# Editing a minibinder against a Mesorhizobium MerR family regulator

The target is a MerR family transcriptional regulator from Mesorhizobium sp., or possibly one domain of it.

Target sequence: MDREFTLAEVTSITGAKRRTVQLWAEAGAIQADAATERAGTGVYRRFSRSEALVACMLASLSYLKMSIGELVQRGADLRKWIETADRTEIDDCISGKREMIVFFWRCEEYPEHPMLVFINRPGDPLDSSINFFGTQVIRAASEPQALLVCIPLGSRLRALA

Starting binder: DEFIKFAMDLLVRNTNMTEEQADKIAEDLIKLDFDPEKDKKLEEKLKKILEKNGVPKKDQKFHINVIIASKLAQ

This is the structural model for those sequences.
Amino acid sequence: MDREFTLAEVTSITGAKRRTVQLWAEAGAIQADAATERAGTGVYRRFSRSEALVACMLASLSYLKMSIGELVQRGADLRKWIETADRTEIDDCISGKREMIVFFWRCEEYPEHPMLVFINRPGDPLDSSINFFGTQVIRAASEPQALLVCIPLGSRLRALA
Amino acid sequence: DEFIKFAMDLLVRNTNMTEEQADKIAEDLIKLDFDPEKDKKLEEKLKKILEKNGVPKKDQKFHINVIIASKLAQ
């Protein structure tokens, strides 16, 4: 059973300002457990491990000063991916045995704005992953105004243990 | 052949592609035995394979990108 996180713990894990994390929660970019959304003395919002993982990605995106609407959409995309993901792979990324990297595209060729979550295979160095992403950069160079965003989630995930 | 498994795994895990679709597409990719640098009609061939196996037209360009990039990266 996964631990749960308070808003203060999410703030500490992400390094974001408390007000920023509060905005994420209020806008729905991260979603507290429904049982803890009700107003009540001594009951604070709690976030699942999955939502804390979403917050780690949002912290990196906030450096780009994306609108709150964009953060909500990117959070929803990652949340959807987590719902069908292999739990063992996520556990390995949290323990540091594997790395998790999020990619998404903005270009005319992919109007659906695809997201790809990459996790390296156990015992596989990241070299094959670097070749794949280098190829993606080269392929994007032929597109006018292409943007490829790469978010290594890295050591932030370790705090989710 | 390892690139095919790599590409299909990425697509199943990151798009609406099902494992059944991925298995059928993989079979067709093995038979194609393509060279991305030499095959001028490669994207057309890949579109036909994806369309035959139920990949919506709007998603085909990104799927093709993943397949080609996986081949080039090996």
């Amino acid at each position: 059973m996964d631990r749960e996180f308070t808003l203060a713990e999410v703030t500490s894990i992400t390094g974001a300002k408390r007000r920023t994390v509060q905005l994420w929660a209020e806008a729905g970019a991260i979603q507290a457990d429904a049982a803890t959304e009700r107003a009540g003395t001594g009951v604070y919002r709690r976030f699942s491990r999955s939502e804390a993982l979403v917050a780690c990605m949002l912290a990196s995106l906030s450096y780009l000063k994306m609108s709150i609407g964009e953060l909500v959409q990117r959070g929803a995309d990652l949340r959807k991916w987590i719902e069908t993901a292999d739990r063992t792979e996520i556990d390995d990324c949290i323990s540091g045995k594997r790395e998790m990297i999020v990619f998404f595209w903005r270009c005319e060729e992919y109007p659906e704005h695809p997201m790809l979550v990459f996790i390296n295979r156990p015992g596989d160095p990241l070299d094959s992953s670097i070749n794949f992403f280098g190829t993606q950069v080269i392929r994007a160079a032929s597109e006018p105004q292409a943007l490829l965003v790469c978010i290594p989630l890295g050591s932030r995930l370790r705090a989710l243990a | 052949d390892e690139f095919i498994k790599f590409a299909m795994d990425l697509l199943v895990r990151n798009t609406n592609m099902t494992e059944e679709q991925a298995d059928k597409i993989a079979e067709d990719l093995i038979k194609l035995d393509f060279d991305p640098e030499k095959d001028k009609k490669l994207e057309e061939k890949l579109k036909k394979i994806l369309e035959k196996n139920g990949v919506p037209k709007k998603d085909q360009k990104f799927h093709i990108n993943v397949i080609i990039a996986s081949k080039l990266a090996q």

All structures and binding effects here are a model's predictions, presumably reasonable but never measured.

## Step 1: N14->F, F62->Y, N65->I

Each step edits the reference, the best design so far. Binder N14 hydrogen-bonds to target W81 and the V117 backbone. Binder F62 rests on target W105, Y110, P114 and L116, and binder N65 hydrogen-bonds to target Y110, Q136 and R139.

Together the edits are predicted to be very harmful and are dropped. The model cannot place the binder reliably, perhaps because neither new side chain at 14 or 65 can form hydrogen bonds.

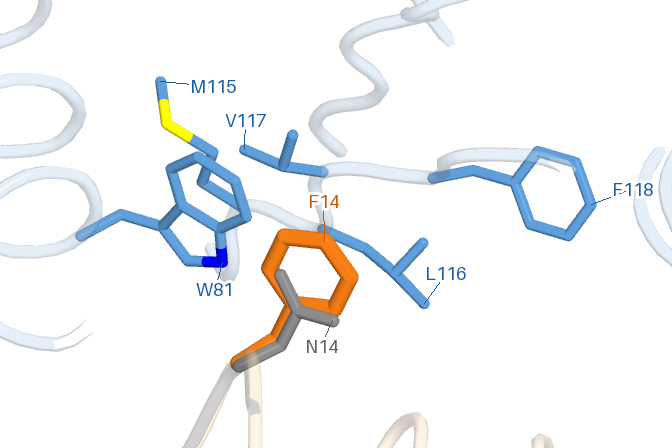
Binder N14->F, overlaid on the reference pose near target W81, L116 and V117, with the old side chain gray, the new one orange and target residues blue. Each close-up shows one of several predicted models, with close polar atoms joined by dashes; the text goes by what most predictions agree on, which may be fewer bonds.

## Step 2: E2->Q, N65->H, S70->L

Binder E2 has no lasting target contact. In helix 4, N65 makes its hydrogen bonds and S70 only grazes target F132.

This set is expected to help and becomes the reference. Binder H65 keeps the bonds to target Y110 and R139 and also lies against E109. Binder L70 packs against target F132, which binder F6 and L10 leave, and Q2 brushes target R121. A ring that still hydrogen-bonds and a larger nonpolar side chain may both contribute.

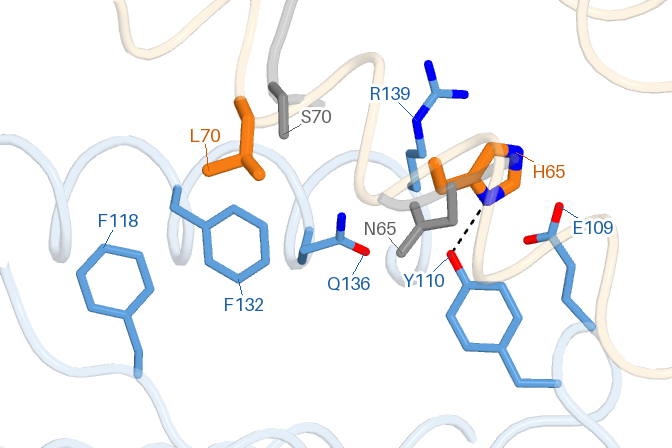
Binder N65->H and S70->L with target E109, Y110, F132 and R139.

## Step 3: F3->W, E19->K, A73->L

Binder F3 and E19 make no persistent target contact, while A73, late in helix 4, sits against target N131 and F132.

The edits are predicted to improve binding, and all carry forward. Binder L73 covers target F132 and F133, W3 skims target R121, and K19 stays clear. Binder H65 now bonds to the target A140 backbone, and binder K61 forms a salt bridge with target E109. Leucine covering the aromatic pair is a plausible cause, though it is not tested alone.

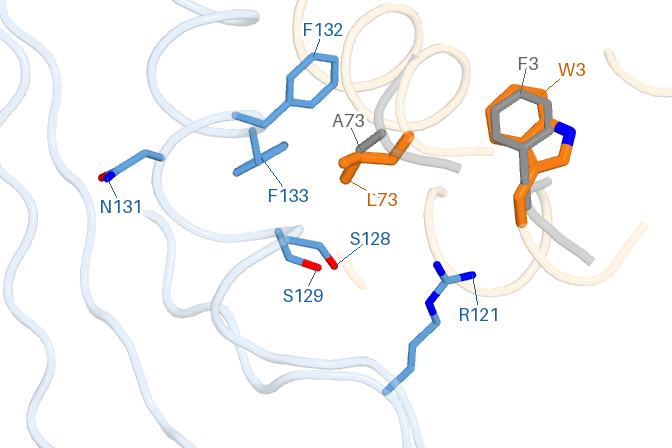
Binder A73->L and F3->W with target R121, N131, F132 and F133.

## Step 4: V12->I, V55->S

Neither binder V12, in helix 1, nor V55, in a loop, engages the target steadily.

The pair is predicted to be harmless but brings no clear gain, so the reference stands. The new residues also stay off the target, which probably explains the tolerance.

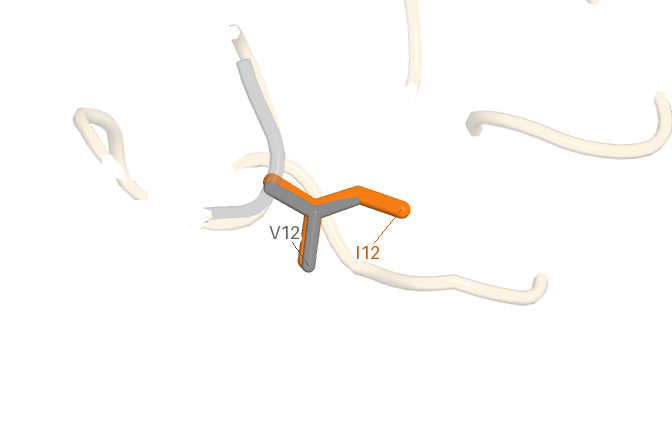
Binder V12->I, with no target residue near enough to show.

## Step 5: K41->N, H63->Q

Binder K41 lies in a loop and H63 in helix 4, both without a regular target partner.

Predicted binding is essentially unchanged, and the edits are not kept. Neither replacement finds a partner, suggesting that even helix 4 has some freedom away from its binding face.

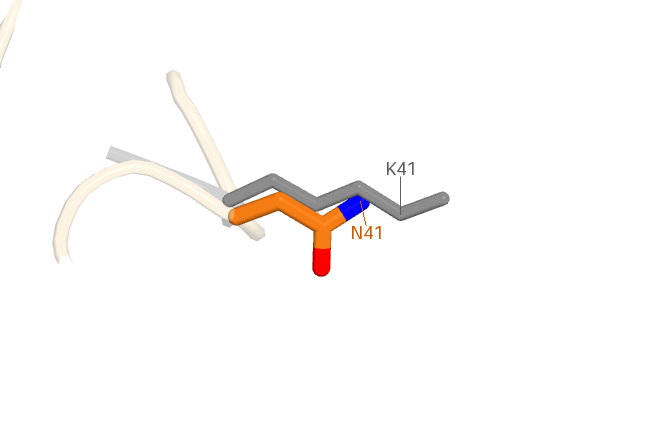
Binder K41->N, with no target residue within drawing range.

## Step 6: L10->I, L70->M, L73->P

Binder L10 lies against target L116 and F118, L70 against target F133, and L73 against target F132 and F133.

These edits are expected to hurt, and the reference is retained. Binder I10 keeps its partners, but the binder shifts. Its M70 moves to target F118 and F132, its P73 only grazes target N131, and its F62 and H65 lose target V137. Proline may be the problem, since it disrupts helices and lacks leucine's reach.

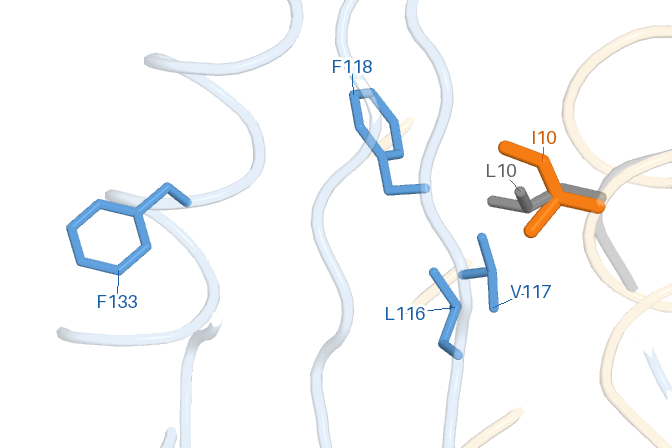
Binder L10->I with target L116, F118 and F133.

## Step 7: W3->L, F6->Y, N14->F

In binder helix 1, W3 brushes target R121 and F6 rests on target F118 and R121. Binder N14 touches target L116 and bonds to W81 and the V117 backbone.

The combination is predicted to impair binding severely and is discarded. No dependable binding arrangement emerges. N14->F recurs from step 1, hinting that a bulky ring cannot replace the small amide, though the other edits may share responsibility.

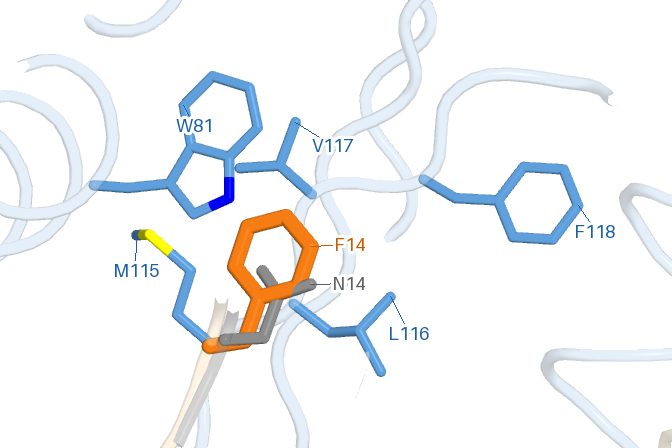
Binder N14->F, overlaid on the reference pose beside target W81, L116 and V117.

## Step 8: H65->K, V66->T, Q74->R

Binder H65 bonds to target Y110 and the A140 backbone while touching V137 and A141. Binder V66 meets target F133, and binder Q74 lightly touches target R121.

The set is expected to hurt greatly and is dropped, with the binder's placement uncertain. Lysine lacks histidine's flat ring, threonine brings a hydroxyl to a nonpolar contact, and arginine could repel target R121. Any of these might matter.

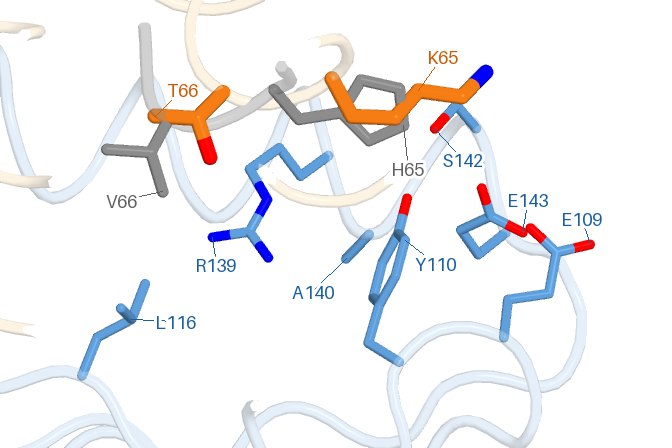
Binder H65->K and V66->T with target Y110, L116 and A140.

## Step 9: F6->Q, F62->S

Binder F6 lies on target F118 and R121. Binder F62 occupies the patch formed by target W105, Y110, P114, L116 and V137.

Replacing both is predicted to be very harmful, so the reference stays. The model finds no convincing complex, probably because polar side chains sacrifice hydrophobic packing on both contacting helices.

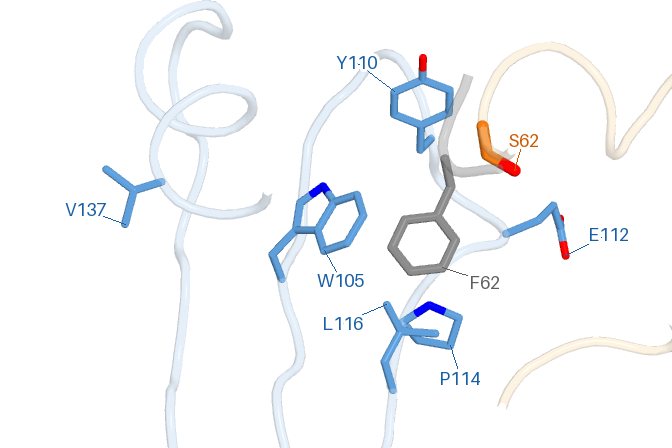
Binder F62->S with target W105, Y110, P114, L116 and V137.

## Step 10: F6->Q, L10->Y, K58->Y

Binder F6 and L10 share target F118, with L10 also touching target L116. Binder K58 skims target P111 and E112.

A large loss of binding is predicted, and nothing carries forward. The modelled arrangement is unreliable. Glutamine again removes the ring at binder position 6, and tyrosine may be too large for position 10.

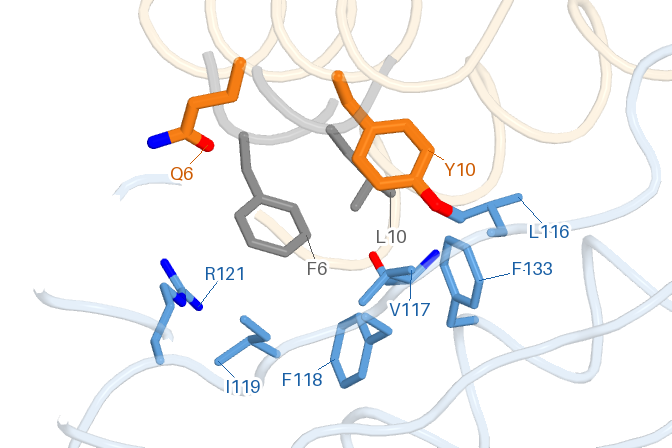
Binder L10->Y and F6->Q with target L116, F118, R121 and F133.

## Step 11: N14->H, F62->E, H65->I

Binder N14 bonds to target W81 and V117, F62 fills the patch by target W105, and H65 bonds to target Y110 and A140.

These edits are predicted to impair binding heavily and are set aside. With no trustworthy pose, the cause is open. Glutamate would put a charge on a hydrophobic patch near acidic target E112, and isoleucine cannot supply histidine's hydrogen bonds.

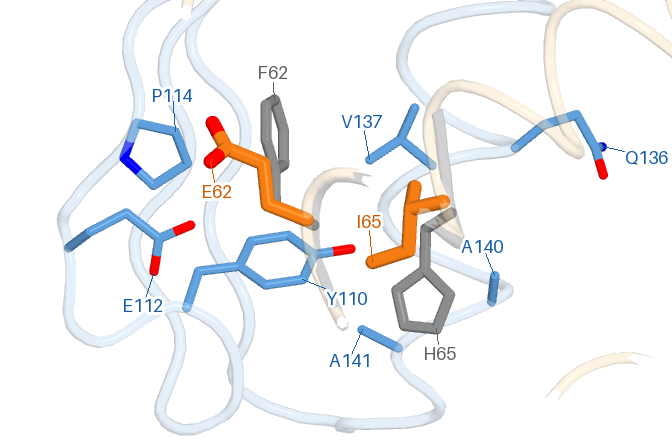
Binder H65->I and F62->E, overlaid on the reference pose near target Y110, E112, P114 and A140.

## Step 12: Q2->E, E43->D

Binder Q2 has no steady partner, and E43, in helix 3, just reaches target A140.

The pair, which restores the original E2, is predicted to be helpful and becomes the reference. Neither new residue holds a target contact. Elsewhere, binder R13 gains packing and a hydrogen bond with target T84, while binder N14 loses its bond to target W81. The contacts do not clearly explain the gain.

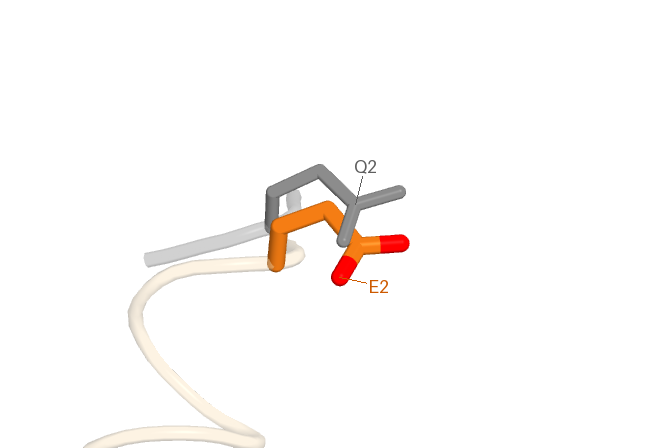
Binder Q2->E, with no target residue close enough to appear.

## Step 13: L10->F, R13->I, H65->W

Binder L10 touches target L116, F118 and F133. Binder R13 lies along target W81, bonds to T84 and forms a salt bridge with E89. Binder H65 sits by target Y110 and A140.

The edits are expected to hurt badly and are discarded. The binder has no well-defined placement. Isoleucine forfeits the salt bridge, and the larger rings may crowd their sites.

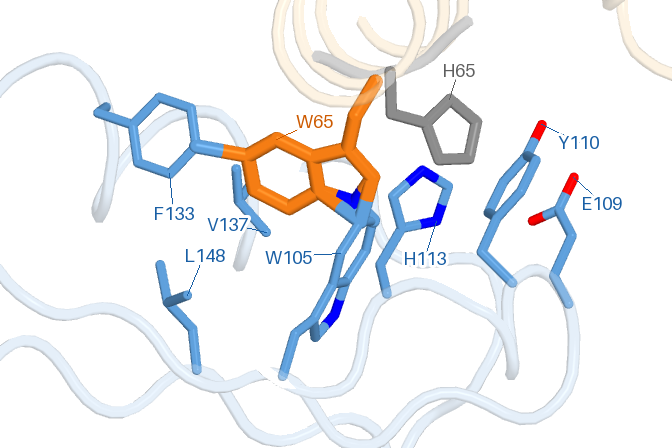
Binder H65->W with target W105, Y110 and V137.

## Step 14: K58->N, K61->Y, F62->L

In binder helix 4, K58 grazes target E112, K61 lies against target E109 and Y110, and F62 fills its hydrophobic patch.

The reference stays, as this set is predicted to be very harmful. The binder shifts, with its Y61 spreading over target W105, C107, Y110 and P114 and bonding to E143. Binder N58 brushes target Y110, L62 keeps only target W105 and P114, and H65 trades target Y110 for R139. Tyrosine's new contacts apparently cannot offset the disturbed packing.

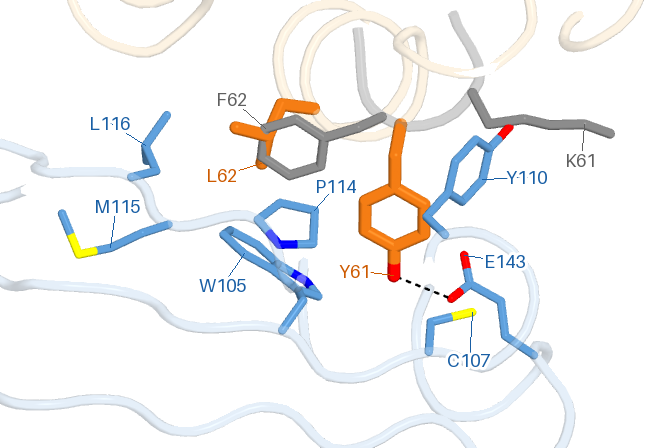
Binder F62->L and K61->Y with target W105, Y110, P114 and E143.

## Step 15: F6->D, N14->W

Binder F6 covers target F118 and R121, while N14 touches target L116 and bonds to the V117 backbone.

The pair is expected to hurt severely and is not kept. No credible pose results. Aspartate gives up aromatic packing, and tryptophan is probably too bulky to fit against the target strand as asparagine does.

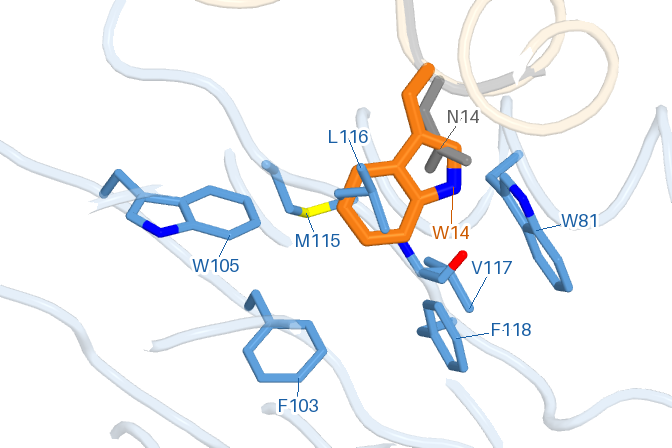
Binder N14->W, overlaid on the reference pose near target W81, L116 and V117.

## Step 16: R13->K, H65->I, V66->I

Binder R13 engages target W81, T84 and E89, H65 bonds to target Y110 and A140, and V66 touches target F133.

Although two edits are conservative, the set is predicted to impair binding greatly and is dropped. Binder K13 keeps only the salt bridge, and I65 touches target Y110 and A140 without hydrogen bonds. Binder I66 adds target L116, but F62 loses target P114 and V137. Charge and packing alone seem insufficient at binder positions 13 and 65.

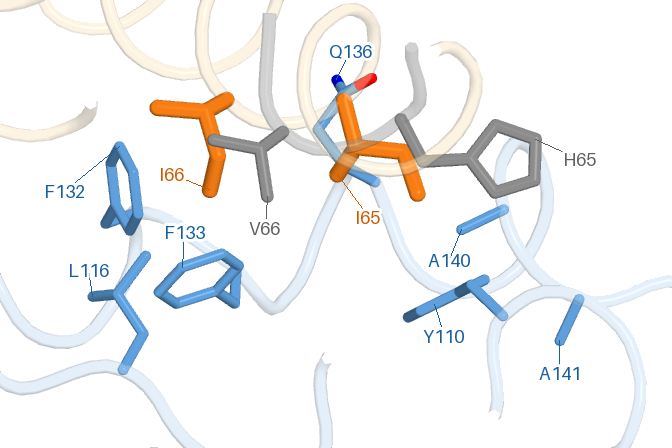
Binder H65->I and V66->I with target Y110, L116, F133 and A140.

## What the predictions favor

The best design comes from step 12 and carries F3->W, E19->K, E43->D, N65->H, S70->L and A73->L. It is predicted to bind far better than the start, with a confidently modelled interface.

Final binder: DEWIKFAMDLLVRNTNMTKEQADKIAEDLIKLDFDPEKDKKLDEKLKKILEKNGVPKKDQKFHIHVIIALKLLQ

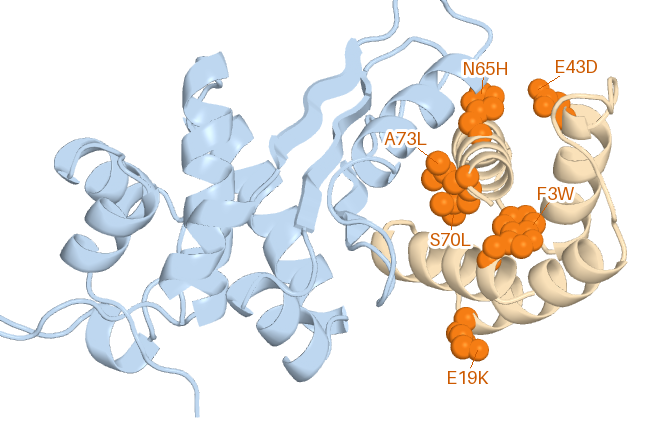
The final complex, with the target pale blue, the binder pale orange and side chains that differ from the start as orange spheres.

Because edits come in groups, preferences at single positions are inferences. The predictions favor a hydrophobic face across binder helices 1 and 4. It has F6 and L10 on target F118, F62 in the patch around target W105, and V66, A69, L70 and L73 around target F133.

Specific polar contacts complete that face: binder R13 with target T84 and E89, binder N14 with the target V117 backbone, and binder H65 with target Y110 and A140. Binder positions 12, 41, 55 and 63 appear tolerant.

The predictions argue against larger rings at binder positions 10 and 14, polar or smaller replacements for F6 and F62, proline at 73, and edits that strip R13 or H65 of their hydrogen bonds.